User: The target is a DUF722 domain-containing protein: MSKRLRQAHYKLIEDELRYYHSTKKEMLEKRANIVMGSMHQEFRDENQGGSSSGQISNEVEQRVMLLQMDREIQRMSNTVRAIDTVLSTLSDEDKQLVHFRYWDRSRPTWTWIACKLNISESTAKRKRKEIIYKIAERLGY
The starting nanobody, numbered sequentially, is: EVQLVESGGGVVQPGGSLRLSCVASRILVRDYDMAWYRQTPGNQRDWLATIYSTGSTAYADSVKGRFTVSRDNAKNTVYLQMNSLRPEDTALYYCRDYVLDYWGQGTLVTVSS

The two are predicted to dock like this:
């Protein structure tokens, strides 16, 4: 028996699907900023040979910043990973449904999507709900 | 600037095959979801196939079983293998990066006798 999902969580997951590619972009950018910062810090330490006036007072602030960025990346990564896992289990029809519903810039109607997939509109909406519930389960809702 | 360059288009007879290539610059194709689209005059671009960064793939019904999307990370290239080509496959074919929303210039495929 499927666990009923609260409406607020259902809408949240739909938003995460809609913004899935934007989230991946933000993750890549934030991860690149952390790597550049770490490489820059390591390079500076090697070249300076331990010379570090004022460096100790900035290390705590820099570590707090990196931990906050890491936690943000972790949250985004968990969401993206959950979606990726569910996508990998979907039939080709359900993958097409997700693409047309959430990632097609033409923003097709349910009627168009159902026609394109040769299924009823109610079947298409039921399949969407099942996909949302699979993602919710991966995220612990 | 990210640049996507399609190639491999040409003229082919019905039933023939072509392999399209999309070479990317300034991004690694392994990190991005990449897709193929096609467009005929007067129509919107039609989605054909996607290869996700995970390696998973998705296809539109119109090309499923005939077209295969793949990638070669060492060459930073995404491919579209097109088999059993039909006259209705005649179109300008585009590569797209979903994450940064870049498009290539397109490569023309003509299927005619």
């Amino acid at each position: 028996m499927s666990k009923r999902l609260r409406q607020a969580h259902y809408k949240l997951i739909e938003d995460e699907l809609r913004y899935y590619h934007s989230t991946k972009k933000e993750m890549l950018e934030k991860r690149a900023n952390i790597v550049m910062g770490s490489m820059h810090q390591e390079f500076r330490d090697e070249n300076q040979g331990g010379s570090s006036s004022g460096q100790i007072s900035n290390e705590v602030e820099q570590r707090v910043m990196l931990l906050q960025m890491d936690r943000e990346i972790q949250r985004m990564s968990n969401t993206v990973r959950a979606i990726d896992t569910v996508l990998s289990t979907l039939s080709d029809e359900d993958k097409q449904l997700v693409h047309f519903r959430y990632w097609d810039r033409s923003r097709p109607t349910w009627t168009w999507i159902a026609c394109k997939l040769n299924i009823s509109e109610s079947t298409a909406k039921r399949k969407r709900k099942e996909i949302i519930y699979k993602i919710a389960e991966r995220l612990g809702y | 600037e990210v640049q996507l360059v399609e190639s491999g288009g040409g003229v082919v007879q019905p039933g023939g095959s072509l392999r399209l290539s999309c070479v990317a610059s300034r991004i690694l194709v392994r990190d991005y979801d990449m897709a193929w689209y096609r467009q005929t005059p007067g129509n919107q671009r039609d989605w054909l196939a996607t290869i996700y960064s995970t390696g998973s793939t998705a296809y539109a019904d119109s090309v499923k079983g005939r077209f295969t999307v793949s990638r070669d990370n060492a060459k930073n290239t995404v491919y579209l293998q097109m088999n059993s080509l039909r006259p209705e496959d005649t179109a300008l074919y585009y590569c797209r990066d979903y994450v940064l929303d870049y498009w290539g210039q397109g490569t023309l495929v003509t299927v005619s006798s």
Every structure and binding outcome here is computed, and nothing is measured.

How does S53E with V99L, in the nanobody's CDR2 and CDR3, look for binding?

Advisor: Poor; predicted binding deteriorates. Neither the start nor this candidate has a reliable pose, so contacts cannot explain why. The start remains the running best.

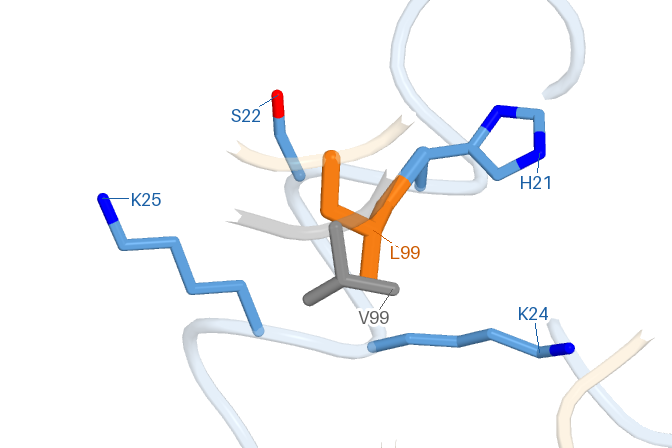
V99L near target H21, K24 and K25, with the old side chain gray, the new one orange and target residues blue. The close-ups each come from a single predicted structure, whose polar contacts are dashed; the text counts only contacts that most of the models share.

User: Is S53L alone an upgrade or a downgrade?

Advisor: A predicted downgrade. A hydrophobic side chain replaces a small hydroxyl, but the placement stays too uncertain to suggest a cause.

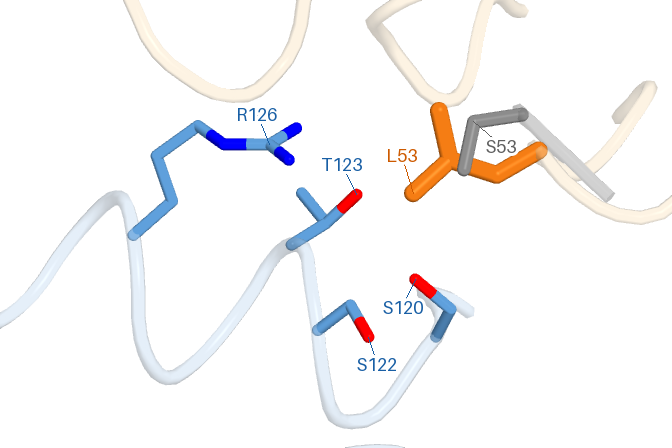
S53L near target S120, S122, T123 and R126, with the old binder overlaid on the new pose.

User: True or false: Y98E with D101N, both in CDR3, weakens binding.

Advisor: False; predicted binding becomes far stronger. A credible pose appears, with E98 against target H21 and N101 hydrogen bonding to target R105. Glutamate may suit the polar histidine, but this candidate cannot separate the two substitutions. Both enter the running best.

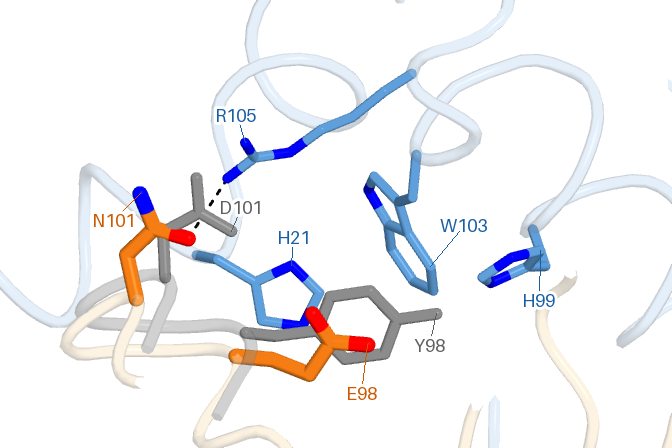
Y98E and D101N with target H21, H99, W103 and R105.

User: What does E98I do for binding?

Advisor: Predicted binding deteriorates sharply. E98 rests against target H21, while isoleucine leaves no dependable pose. A branched hydrocarbon seems a poor stand-in for glutamate's reach and charge, so E98 stays.

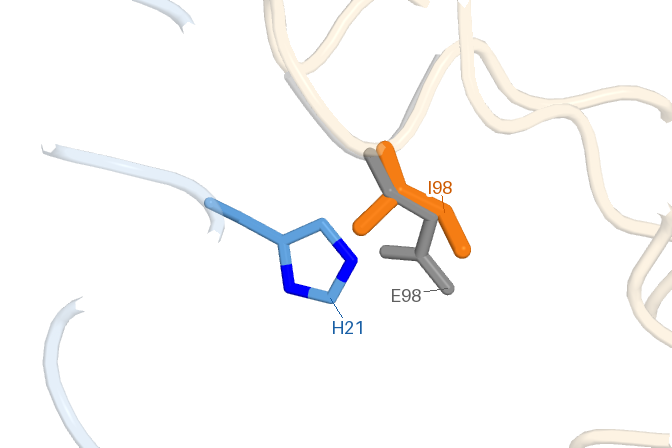
E98I beside target H21.

User: Upgrade or downgrade: Y59M, in CDR2?

Advisor: An upgrade, as modelled. Tyrosine and the more flexible methionine both only graze target Q96, so the contacts leave the gain unexplained. M59 joins the running best.

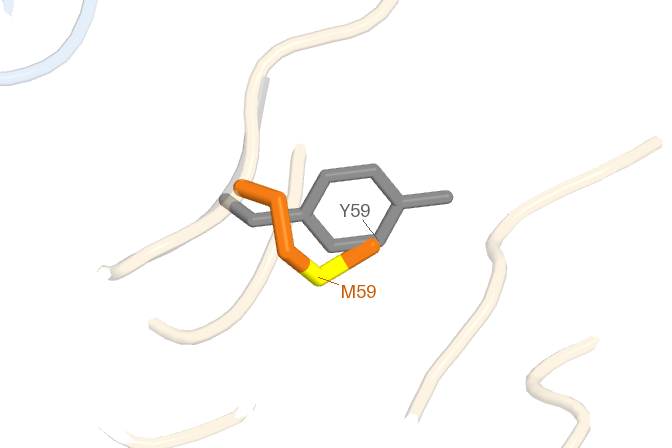
Y59M, with no target residue close enough to draw.

User: True or false: L100Y, in CDR3, makes a weaker binder.

Advisor: True, according to the prediction. Both leucine and tyrosine lie against target K25. The bulkier ring may be harder to accommodate, though no lost contact shows this. L100 stays.

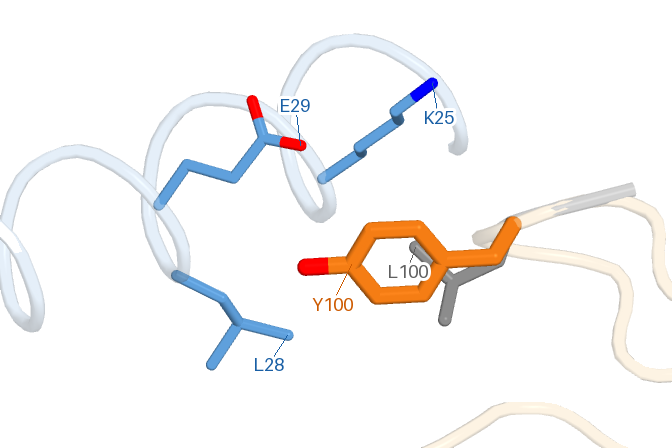
L100Y with target K25, L28 and E29.

User: How does V99T with N101D look?

Advisor: Unfavorable; expected binding declines. V99 sits against target K24 and K25, whereas the more polar threonine keeps only K24. Meanwhile, position 101 goes from brushing target R105 to forming a salt bridge with it. The lost packing may outweigh that gain, and the pair is dropped.

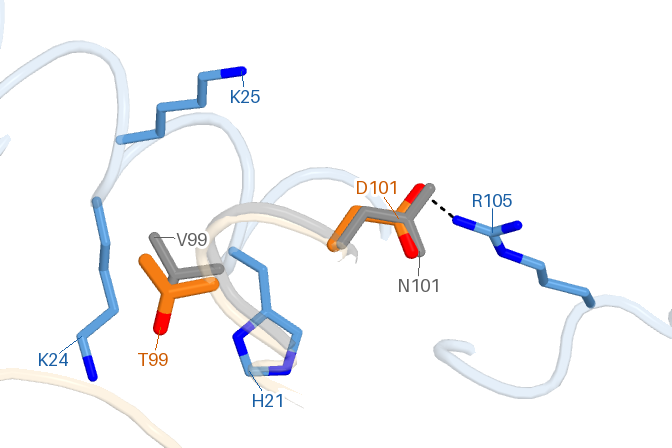
V99T and N101D with target H21, K24, K25 and R105.

User: Is D33Q in CDR1, with T57I in CDR2, an upgrade or a downgrade?

Advisor: A large predicted downgrade, with no trustworthy pose left. In the running best, D33 packs and hydrogen bonds with target H21 and forms a salt bridge with target K24, while T57 makes a backbone hydrogen bond to target K95. Neutral glutamine cannot form that salt bridge, a plausible cause, but T57I may contribute too.

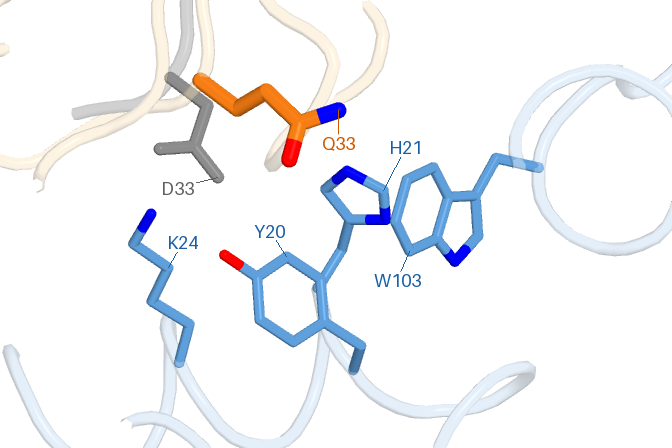
D33Q with target Y20, H21, K24 and W103.

User: True or false: Y52E, in CDR2, weakens binding.

Advisor: True; modelled binding is far weaker and the pose becomes uncertain. Y52 nestles against target L87 and W103. That hydrophobic patch probably suits an aromatic ring much better than a charged carboxylate.

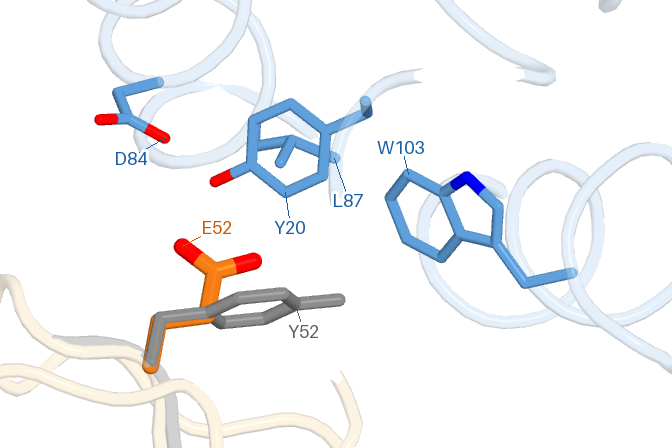
Y52E overlaid on the earlier pose, with target Y20, D84, L87 and W103.

User: How does E98D look for binding?

Advisor: Very poor; predicted binding falls steeply. Aspartate keeps the charge and still touches target H21, so the contacts don't explain the drop. Taken with E98I, it suggests that both glutamate's length and its acidic tip matter.

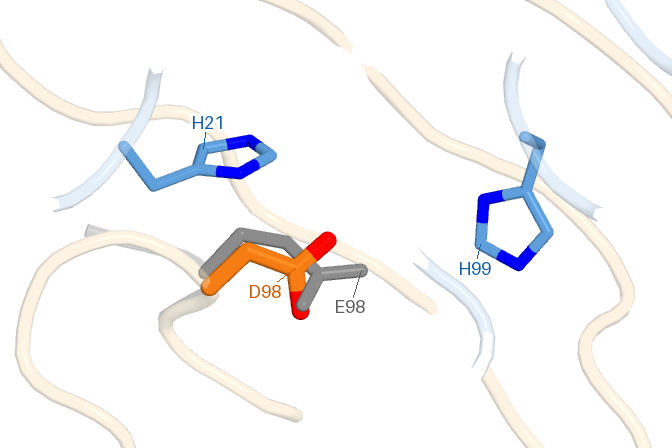
E98D with target H21 and H99.

User: Is S56F, in CDR2, an upgrade or a downgrade?

Advisor: A large downgrade in the prediction. Serine's hydrogen bond to target K95 gives way to a ring against target S88. Elsewhere, binder Y52 loses target L87 and binder L100 loses target K25, suggesting that the bulk shifts the whole nanobody.

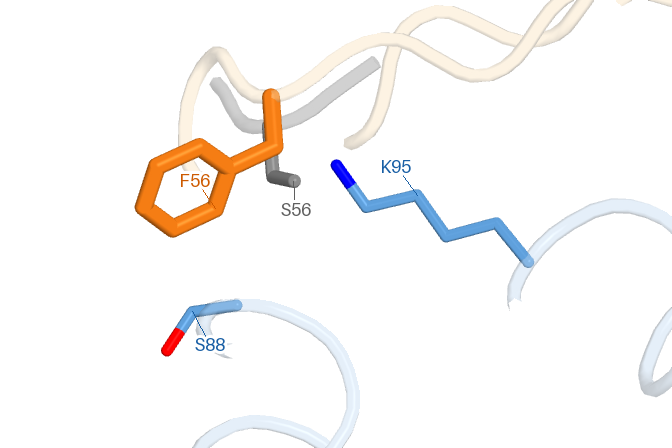
S56F with target S88 and K95.

User: True or false: N101D alone weakens binding.

Advisor: False; it is predicted to bind more strongly. Both residues make only marginal contact with target R105 here, though a negative charge near arginine plausibly helps. This also points to V99T as the liability in the earlier pair. The running best regains its original D101.

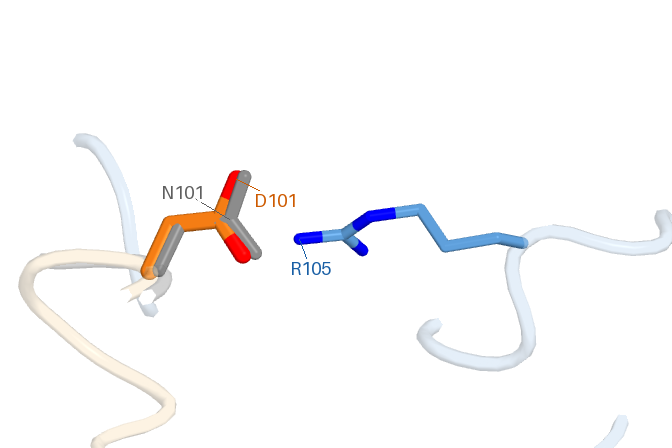
N101D beside target R105.

User: How does S56Y look?

Advisor: Very poor; computed binding drops sharply. S56 hydrogen bonds to target K95, but tyrosine gives no reliable pose despite having its own hydroxyl. As with phenylalanine, the ring is probably too large.

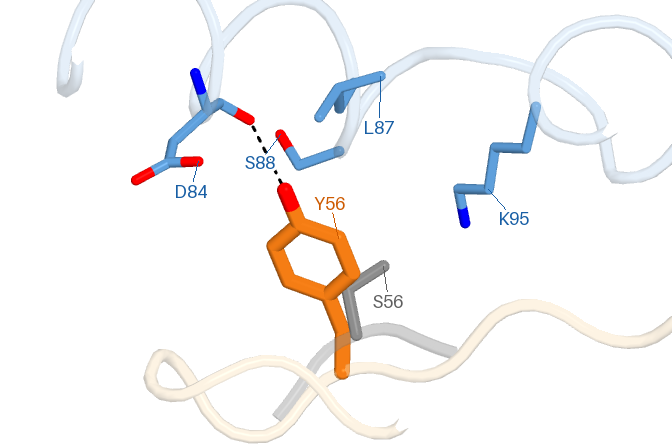
S56Y with target D84, L87, S88 and K95.

User: Upgrade or downgrade: Y32W, in CDR1?

Advisor: A large predicted downgrade. Y32 leans on target L28, and with tryptophan the placement becomes doubtful. The larger double ring may not fit that space.

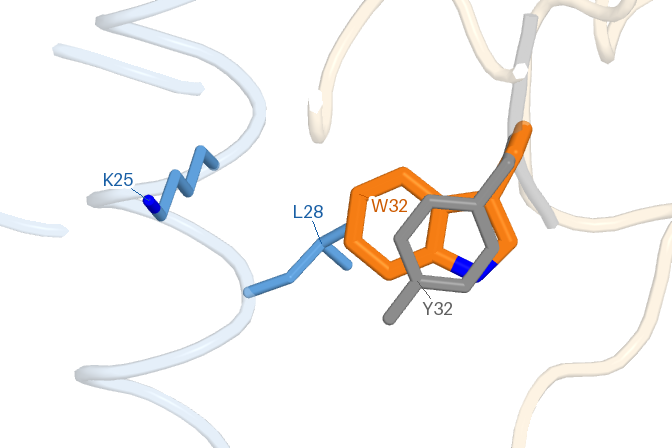
Y32W with target K25 and L28.

User: True or false: S56G with V99Y makes a weaker binder.

Advisor: True; it is predicted to be much weaker, without a convincing pose. Glycine removes the hydroxyl that bonds to target K95, and tyrosine adds bulk where valine fits against target K24 and K25. Either could be responsible, so S56 and V99 both stay.

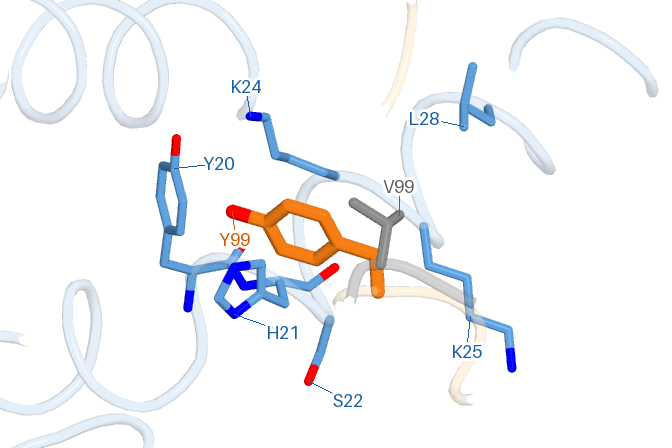
V99Y overlaid on the earlier pose, with target H21, K24, K25 and their neighbors.

User: How does L100N look for binding?

Advisor: Promising; predicted binding improves. Leucine presses against target K25, while asparagine hardly reaches it. Binder D33 switches its hydrogen bond from target H21 to Y20, and binder S53 gains one to target K24. A compact polar residue may let neighboring loops settle better, consistent with the loss from bulky L100Y. N100 joins the running best.

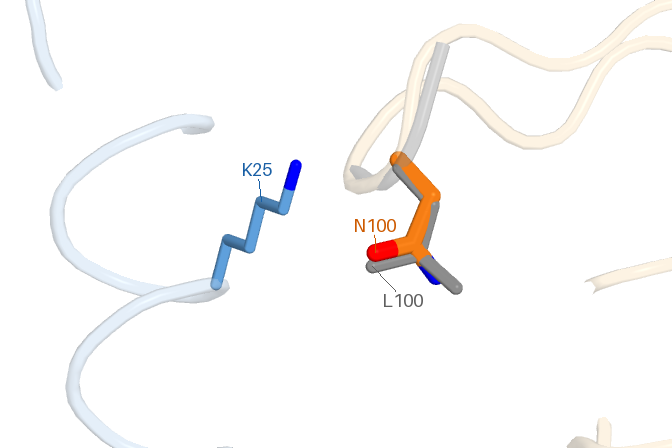
L100N beside target K25.

User: Which design is best overall, and what does this target want?

Advisor: The best carries Y59M, Y98E and L100N, and has a confident pose and far better predicted binding than the start: EVQLVESGGGVVQPGGSLRLSCVASRILVRDYDMAWYRQTPGNQRDWLATIYSTGSTAMADSVKGRFTVSRDNAKNTVYLQMNSLRPEDTALYYCRDEVNDYWGQGTLVTVSS

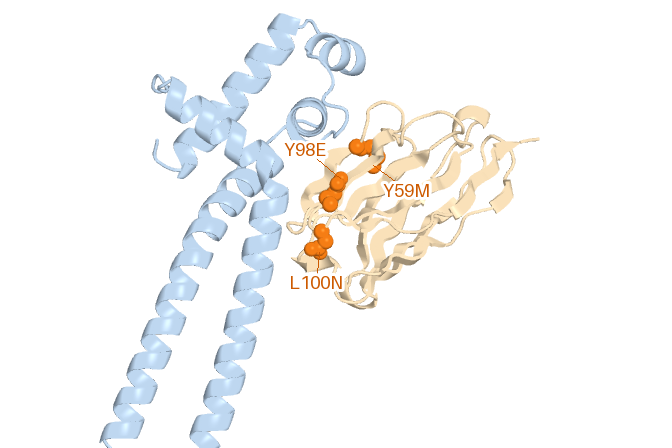
The final complex, with the target pale blue, the binder pale orange and side chains differing from the start as orange spheres.

The predictions favor acidic binder residues facing the target's basic and polar side chains: E98 against H21, D33 bridging to K24 and bonding to Y20, and D101 bridging to R105 in the final model. Position 98 appears to need glutamate specifically.

They also favor closely fitted hydrophobic packing, with binder Y52 on target L87 and W103, Y32 on L28, and V99 on K24 and K25. Small polar residues suit CDR2, where S53 bonds to target K24, and S56 and the T57 backbone bond to target K95. Methionine is preferred at 59 and asparagine at 100, although both make little contact.

The binder's framework contributes too, though no substitution tests it: W47 covers target Q96, H99 and F100, D61 bonds to Q96, and K64 pairs with D92. Binder R96 sits near the like-charged target R105, a possible weak spot.

The predictions argue against larger rings at binder positions 32, 56 and 100, an acid at 52, and isoleucine or aspartate at 98. More tentatively, they disfavor threonine at 99 and losing the charge at 33.